Researcher: An arginine on a strand of the target, a DUF1064 domain-containing protein, meets an aspartate and two aromatic rings from our antibody Fv.

The target is: MRANTLLALGRLKPGQMNKTETAYRDHLRALKAAGEVLDFRFEAITLKLAQDLRYTPDFFVLKPDGSIEFHEVKGSRAIFRDDAKAKCKMCAQLNQWATLIVVYPRRKKDGGGWEYETFEPSNLW

The starting Fv is: VH: EVQLVESGGGLIQPGGSLRLSCAASGLTISDYYMHWVRQAPGKGLEWVSVLDDDGDTRYADSVKGRFTISRNNSKNTLYLQMNSLRAEDTAIYYCARDVSFTLDSWGQGTLVTVSS VL: DIQMTQSPSSVSASVGDRVTITCRASQGIAFLLAWYQQKPGKAPQLLIYAASNLHSGVPPRFSGSGSGTDFTLTITSLQPEDFASYYCQQSLSSYPWTFGGGTKVEIK

A model of the two together, with the target as the first chain:
Amino acid sequence: MRANTLLALGRLKPGQMNKTETAYRDHLRALKAAGEVLDFRFEAITLKLAQDLRYTPDFFVLKPDGSIEFHEVKGSRAIFRDDAKAKCKMCAQLNQWATLIVVYPRRKKDGGGWEYETFEPSNLW
Amino acid sequence: EVQLVESGGGLIQPGGSLRLSCAASGLTISDYYMHWVRQAPGKGLEWVSVLDDDGDTRYADSVKGRFTISRNNSKNTLYLQMNSLRAEDTAIYYCARDVSFTLDSWGQGTLVTVSS
Amino acid sequence: DIQMTQSPSSVSASVGDRVTITCRASQGIAFLLAWYQQKPGKAPQLLIYAASNLHSGVPPRFSGSGSGTDFTLTITSLQPEDFASYYCQQSLSSYPWTFGGGTKVEIK
Repeated sequence: MRANTLLALGRLKPGQMNKTETAYRDHLRALKAAGEVLDFRFEAITLKLAQDLRYTPDFFVLKPDGSIEFHEVKGSRAIFRDDAKAKCKMCAQLNQWATLIVVYPRRKKDGGGWEYETFEPSNLW
Repeated sequence: EVQLVESGGGLIQPGGSLRLSCAASGLTISDYYMHWVRQAPGKGLEWVSVLDDDGDTRYADSVKGRFTISRNNSKNTLYLQMNSLRAEDTAIYYCARDVSFTLDSWGQGTLVTVSS
Repeated sequence: DIQMTQSPSSVSASVGDRVTITCRASQGIAFLLAWYQQKPGKAPQLLIYAASNLHSGVPPRFSGSGSGTDFTLTITSLQPEDFASYYCQQSLSSYPWTFGGGTKVEIK
């Protein structure tokens, strides 16, 4: 996979985190301190999905086994709409060197924490 | 326009201390990961330290425990406190901005010479 | 730590020549590799990011390729301003970040 067709320069200045992203950043910091994540970075890489279509995942995450993940944080499943899902599917298909994971906060009454949904590349056969 | 200007280098005896400064303009240093990279005379580049946007720090093993990276956000300035200096610390010290795992802007460097 | 083996250490070339510089990582670094140009007495400058993307203002005679462990910087028609040292650098998010040993491109 050629890097110059799937990557663009990241944001010159990272955006502001919303409350859910900040909470997840704090969760990633705890995982890093515990050794379950080697490193992470907010809005580190912008991916070119098509001409004039770019996607910047919320977090770049490096796992202890050397694998790379992108974590996209959503406040709830209800606001993760079809057009955003299409971007995530396209990202997962075009960027198979990494794993795209969508992350949702679990309500406190449901035990809190985080819920994960992995986007896999489509089977082409 | 982005500018990074290092200062504070000079001649120091082994065991001495220096503080390097990197004054930034055209960028807010607390928005970025900021690095120090050094180059001994006639040699290649060596990564020294990073300060992330959360204030977390990492160091090369050769300087760990002796060097401290920090910043002052109101002065938009990055620092490298260098203690217990050794002859092998002799180098030009560069500060650099990190965008997408890449050092896209570098200062012109400041020379530190550690000699008896 | 990830070692970066850069070759050649120097090359003597004429204006108009094609120059190829290689960099090998001791383990996979995906595309997290940058190339820097350093002219004598000056600070390094970013040339290529993410293995193959030209930094703003870099002439199209420069190109980068590779992924994983094997990377190449190519200058297709060497110009007088290209006589400099070139360094590759891996930045897989674990520290330390490491540089290749450098390649000095000199006029023949």

Modeller: Every structure and binding verdict here is a prediction from a modelled interface, not a measurement. Numbering is sequential along each chain, and residues without a heavy-chain or light-chain label are the target's.

Researcher: The starting design is our reference. Light-chain Leu92 rests against Leu62 and Ile68, light-chain Asn53 grazes Asn4 and Leu7, and light-chain Trp97 grazes Arg41. Do light-chain Asn53Thr, Leu92Tyr and Trp97Tyr make a better binder?

Modeller: No, a far worse one is predicted. Light-chain Tyr92 hydrogen-bonds to the Gly66 backbone and light-chain Tyr97 to Arg41, so the contacts don't readily explain the loss.

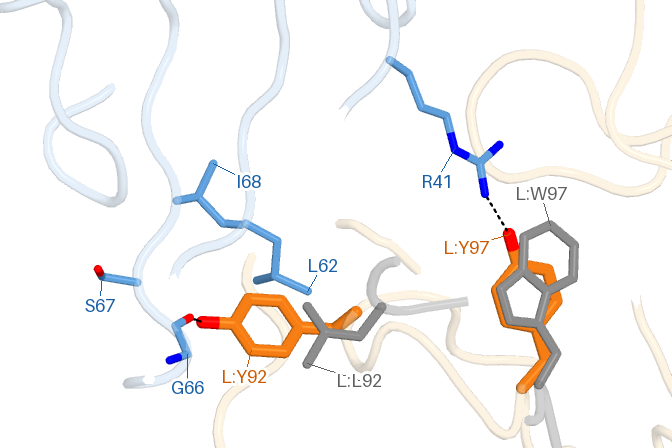
Light-chain Leu92Tyr and Trp97Tyr near Arg41, Gly66 and Ile68, with old side chains gray, new ones orange and target residues blue. These views use one predicted model apiece and draw its polar contacts as dashes; the description keeps to bonds found in a majority of the models.

Researcher: Light-chain Ser94 brushes Leu38 and Leu62. Would you expect light-chain Ser94Glu with Leu92Tyr to destabilise the complex?

Modeller: Yes, it is likely much destabilised, and no reliable pose emerges. The tyrosine shared with the previous mutant is a suspect, though never isolated.

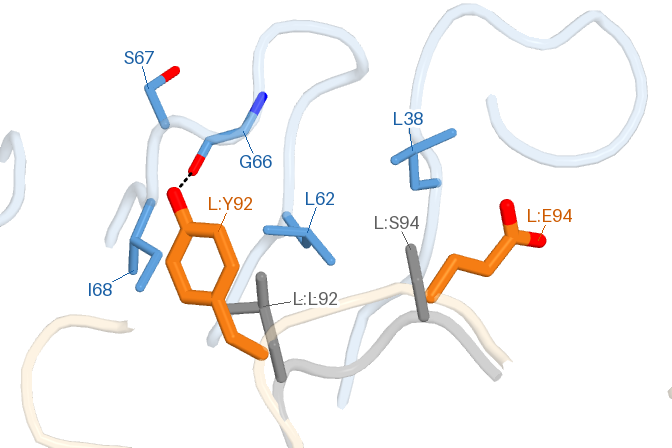
Light-chain Leu92Tyr and Ser94Glu near Leu38, Leu62 and Ile68.

Researcher: Heavy-chain Asp98 forms a salt bridge with Arg41. Does heavy-chain Asp98Met make a weaker binder?

Modeller: Yes, far weaker in prediction, with no dependable pose. Methionine cannot balance the arginine's charge, which probably explains it.

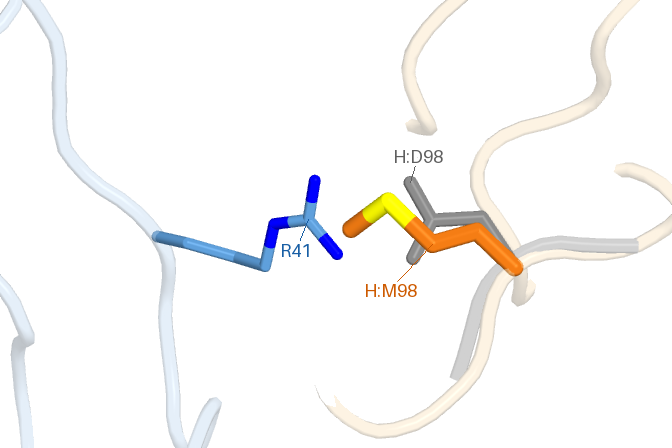
Heavy-chain Asp98Met beside Arg41, overlaid on the reference pose.

Researcher: Would heavy-chain Asp98Leu, replacing the same bridging residue, make the binder better?

Modeller: Probably not; it looks far worse, and its placement is uncertain. Neither a flexible nor a branched hydrophobe appears able to replace the carboxylate.

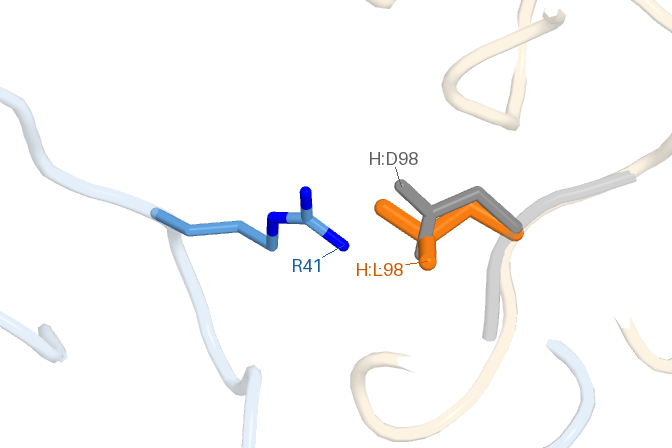
Heavy-chain Asp98Leu beside Arg41, overlaid on the reference pose.

Researcher: Heavy-chain Tyr33 lies against Arg41 and hydrogen-bonds to the Phe40 backbone. Does heavy-chain Tyr33Trp enhance binding?

Modeller: No, predicted binding is essentially unaltered, so the reference stays. Tryptophan loses the hydrogen bond but still meets Arg41, suggesting that the aromatic face matters more than the hydroxyl.

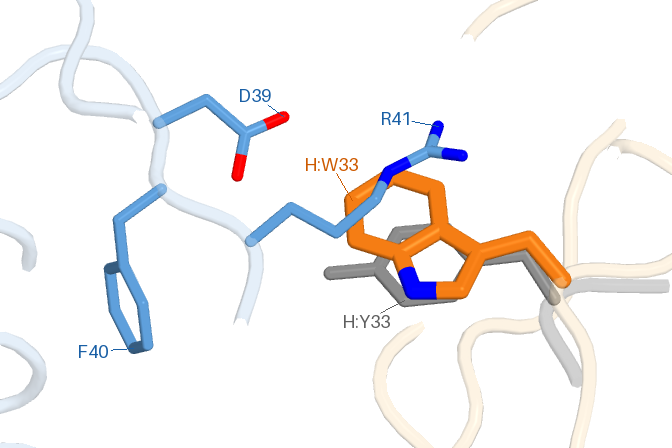
Heavy-chain Tyr33Trp near Asp39, Phe40 and Arg41.

Researcher: Light-chain Ser93 sits against Asp39. What is the net effect of light-chain Ser93Trp with heavy-chain Tyr33Gln?

Modeller: A large predicted loss in binding, without a trustworthy pose. Removing a ring from Arg41 or crowding the light-chain loop could each be responsible.

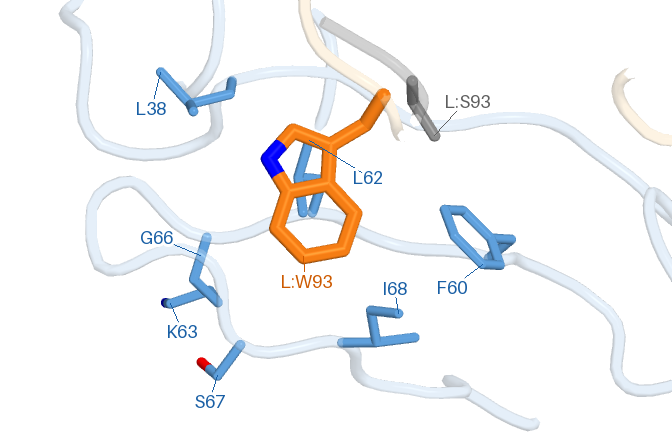
Light-chain Ser93Trp near Phe60, Leu62 and Ile68, overlaid on the reference pose.

Researcher: Heavy-chain Phe101, in CDR-H3, nestles among Arg41, Ala44, Ile45 and Phe60. Light-chain Phe31 contacts Leu7 and target Trp97, and light-chain Ser52 bonds to the Asn4 backbone. Does heavy-chain Phe101Trp with light-chain Phe31Lys and Ser52Arg make a better binder?

Modeller: No, a far worse one is expected, with its pose unresolved. Tryptophan may overfill the pocket, or lysine may suit the hydrophobic patch poorly.

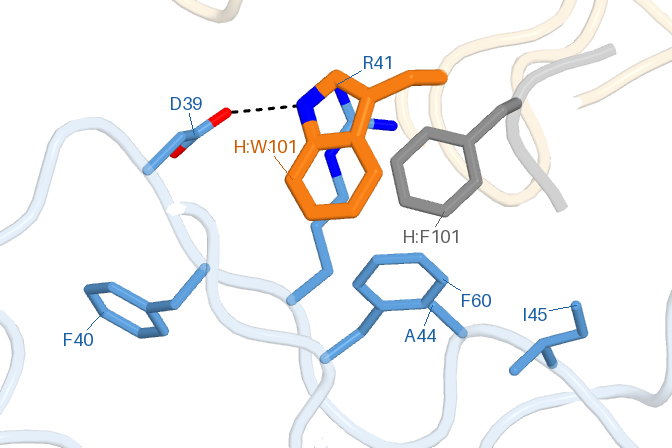
Heavy-chain Phe101Trp among Arg41, Ala44, Ile45 and Phe60.

Researcher: Would light-chain Ser93Gly, removing the side chain beside Asp39, destabilise the complex?

Modeller: No, stability likely stays about the same, and the reference is kept. Glycine only skims Asp39 and Leu62, so the serine's contact seems dispensable.

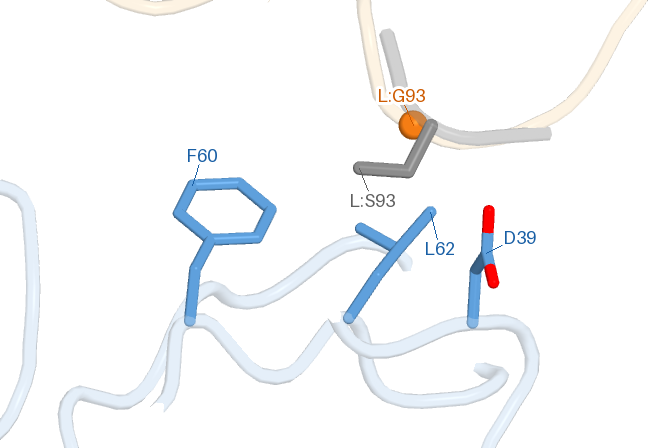
Light-chain Ser93Gly near Asp39, Phe60 and Leu62.

Researcher: Heavy-chain Val99 lightly touches the stretch from Leu9 to Leu12. Does heavy-chain Val99Met, with light-chain Ser52Asn at the Asn4 contact, weaken binding?

Modeller: Yes, it is modelled as weaker. Methionine leans on Leu9, but asparagine merely brushes Leu6. Losing the Asn4 hydrogen bond may outweigh the added packing.

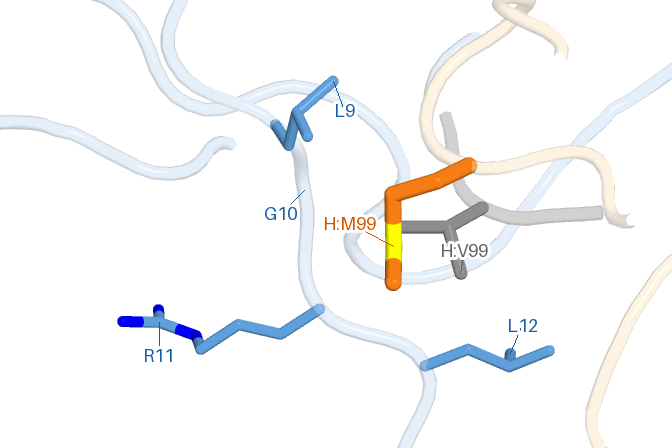
Heavy-chain Val99Met beside Leu9, Gly10, Arg11 and Leu12.

Researcher: Heavy-chain Asp31 scarcely reaches Pro14. Would heavy-chain Asp31Tyr and Phe101Trp, plus light-chain Ser93Asn, make the binder better?

Modeller: Probably not; it looks far worse, with no reliable contacts to read. Both mutants with tryptophan in the pocket fare badly, which suggests a size limit without proving one.

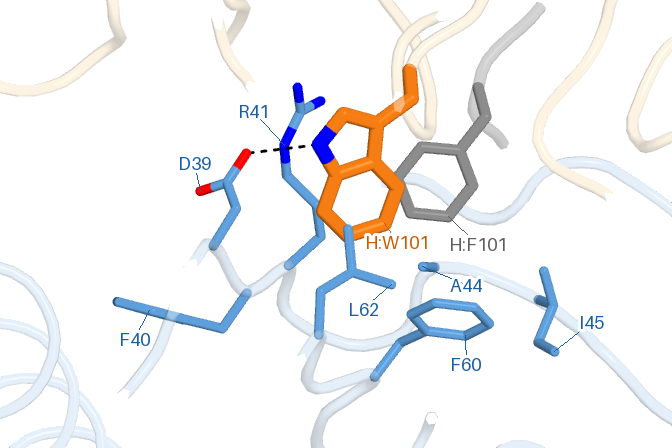
Heavy-chain Phe101Trp near Arg41, Ile45, Phe60 and Leu62.

Researcher: At those same positions, do heavy-chain Asp31Lys and Phe101Leu enhance binding?

Modeller: No, they sharply reduce predicted binding. Lysine finds no steady partner, while leucine keeps Arg41 and Phe60 but loses Ala44 and Ile45. It may underfill the pocket, although the lysine could contribute too.

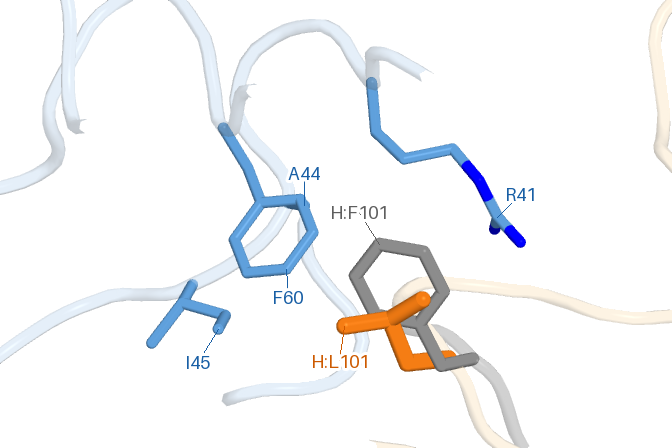
Heavy-chain Phe101Leu among Arg41, Ala44, Ile45 and Phe60.

Researcher: Heavy-chain Asp56 pairs with Lys32, as heavy-chain Asp98 does with Arg41. What is the net effect of heavy-chain Asp56Asn and Asp98Gln?

Modeller: A large computed loss, with no settled pose. Amides can hydrogen-bond but carry no charge, so polarity alone seems insufficient at one or both positions.

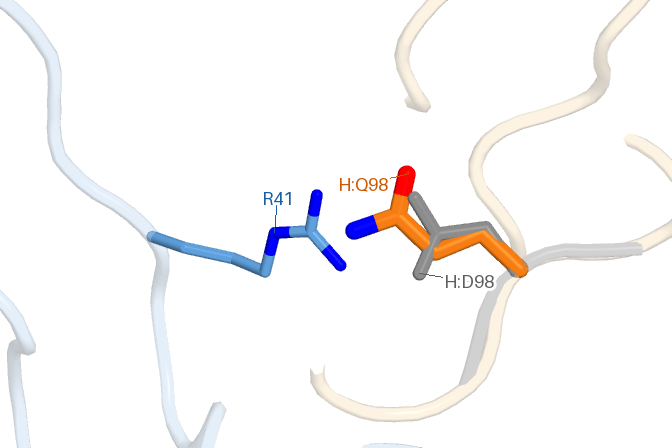
Heavy-chain Asp98Gln beside Arg41, overlaid on the reference pose.

Researcher: Heavy-chain Asp54 forms a salt bridge with Arg25. Does heavy-chain Asp54Asn, with heavy-chain Tyr33Trp beside Arg41 and light-chain Leu92Arg beside Leu62 and Ile68, make a better binder?

Modeller: Yes, it is predicted to, and this mutant becomes the reference. Light-chain Arg92 keeps Ile68 and hydrogen-bonds to the Gly66 backbone, heavy-chain Trp33 covers Asp39 and Arg41, and the Arg25 bridge goes. Elsewhere, heavy-chain Asp52 pairs with Lys32, though close to the like-charged Asp39, and heavy-chain Arg58 bonds to the Leu38 backbone. Tyrosine also reaches Gly66 in a much poorer mutant, so that bond alone is unlikely to explain the gain.

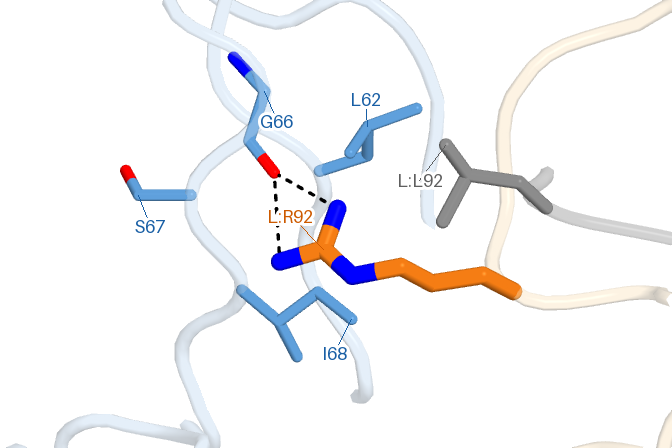
Light-chain Leu92Arg near Leu62, Gly66 and Ile68.

Researcher: Heavy-chain Thr102 just reaches Leu9, and light-chain Ser94 grazes Leu62. Would heavy-chain Thr102Val with light-chain Ser94Thr destabilise the complex?

Modeller: No, it is likely stabilised, and both mutations join the reference. Valine presses against Leu9, the new threonine has no steady contact, and the light chain gains packing on Asn4, Leu7 and target Trp97. Exchanging a hydroxyl for a methyl plausibly suits the neighbouring leucine.

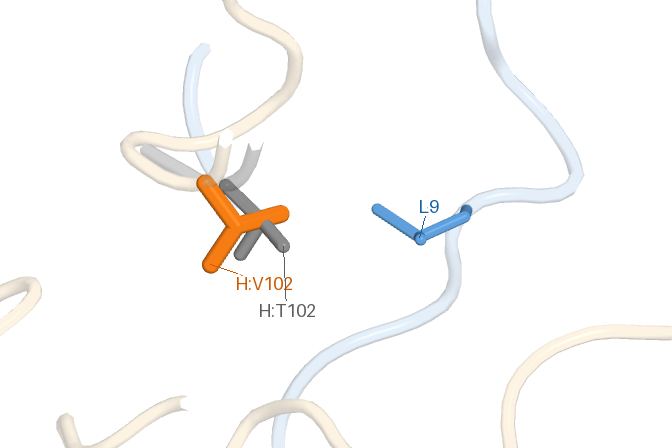
Heavy-chain Thr102Val beside Leu9.

Researcher: Heavy-chain Arg58 now engages Leu38 and forms a salt bridge with Asp39. Does heavy-chain Arg58Gln, with heavy-chain Phe101Tyr in the pocket and heavy-chain Val102Glu beside Leu9, weaken binding?

Modeller: Yes, greatly, in prediction. The pose shifts, glutamine and glutamate make no lasting contact, and tyrosine loses Ala44 and Ile45. Polar groups at hydrophobic sites and the lost arginine contacts could all contribute.

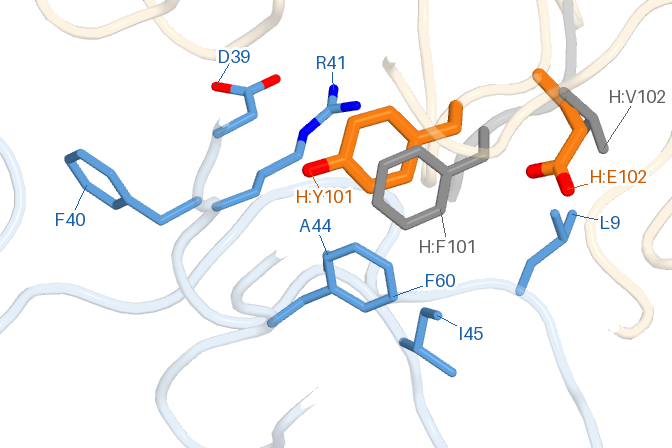
Heavy-chain Phe101Tyr and Val102Glu near Leu9, Arg41, Ile45 and Phe60.

Researcher: In this reference, light-chain Ser93 rests on Phe60. Would light-chain Ser93Gly make the binder better here?

Modeller: Probably, yes, and it is carried forward. Glycine only brushes Leu62, and heavy-chain Arg58 loses its Asp39 bridge, so the contacts don't explain the gain. The same mutation looks neutral in the starting design, so its effect seems to depend on its surroundings.

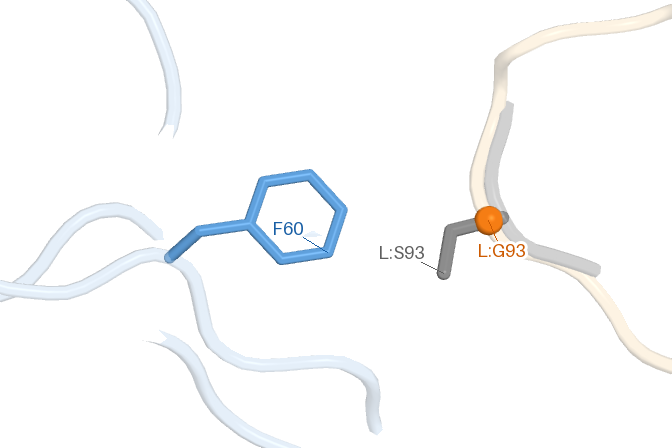
Light-chain Ser93Gly beside Phe60.

Researcher: Which design is best overall?

Modeller: This one, predicted to bind far better than the start, with a confidently modelled interface. It carries heavy-chain Tyr33Trp, Asp54Asn and Thr102Val, and light-chain Leu92Arg, Ser93Gly and Ser94Thr.

Its sequence is: VH: EVQLVESGGGLIQPGGSLRLSCAASGLTISDYWMHWVRQAPGKGLEWVSVLDDNGDTRYADSVKGRFTISRNNSKNTLYLQMNSLRAEDTAIYYCARDVSFVLDSWGQGTLVTVSS VL: DIQMTQSPSSVSASVGDRVTITCRASQGIAFLLAWYQQKPGKAPQLLIYAASNLHSGVPPRFSGSGSGTDFTLTITSLQPEDFASYYCQQSRGTYPWTFGGGTKVEIK

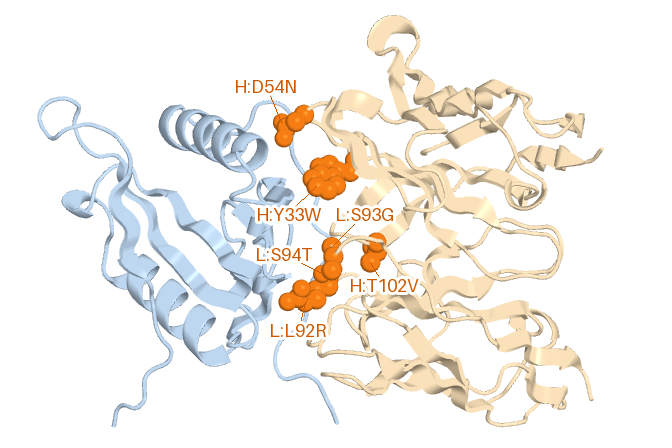
The final complex, with the target pale blue, the binder pale orange and side chains that differ from the start as orange spheres.

Researcher: What does this target want from a binder?

Modeller: The predictions favor surrounding Arg41 with the negative charge of heavy-chain Asp98, an aromatic ring at heavy-chain position 33, and heavy-chain Phe101, which also reaches Ala44, Ile45 and Phe60. Around that core, they favor acidic heavy-chain Asp52 and Asp56 facing Lys32, hydrophobic heavy-chain Val102 on Leu9, and light-chain Phe31 on Leu7 and target Trp97. In CDR-L3, the best design pairs light-chain Arg92 with a neighbouring glycine.

They argue most directly against uncharged replacements for heavy-chain Asp98. On the weaker evidence of combined mutations, they also discourage replacing heavy-chain Phe101, putting charge against the hydrophobic patches, and using tyrosine at light-chain position 92 or larger side chains at light-chain position 93.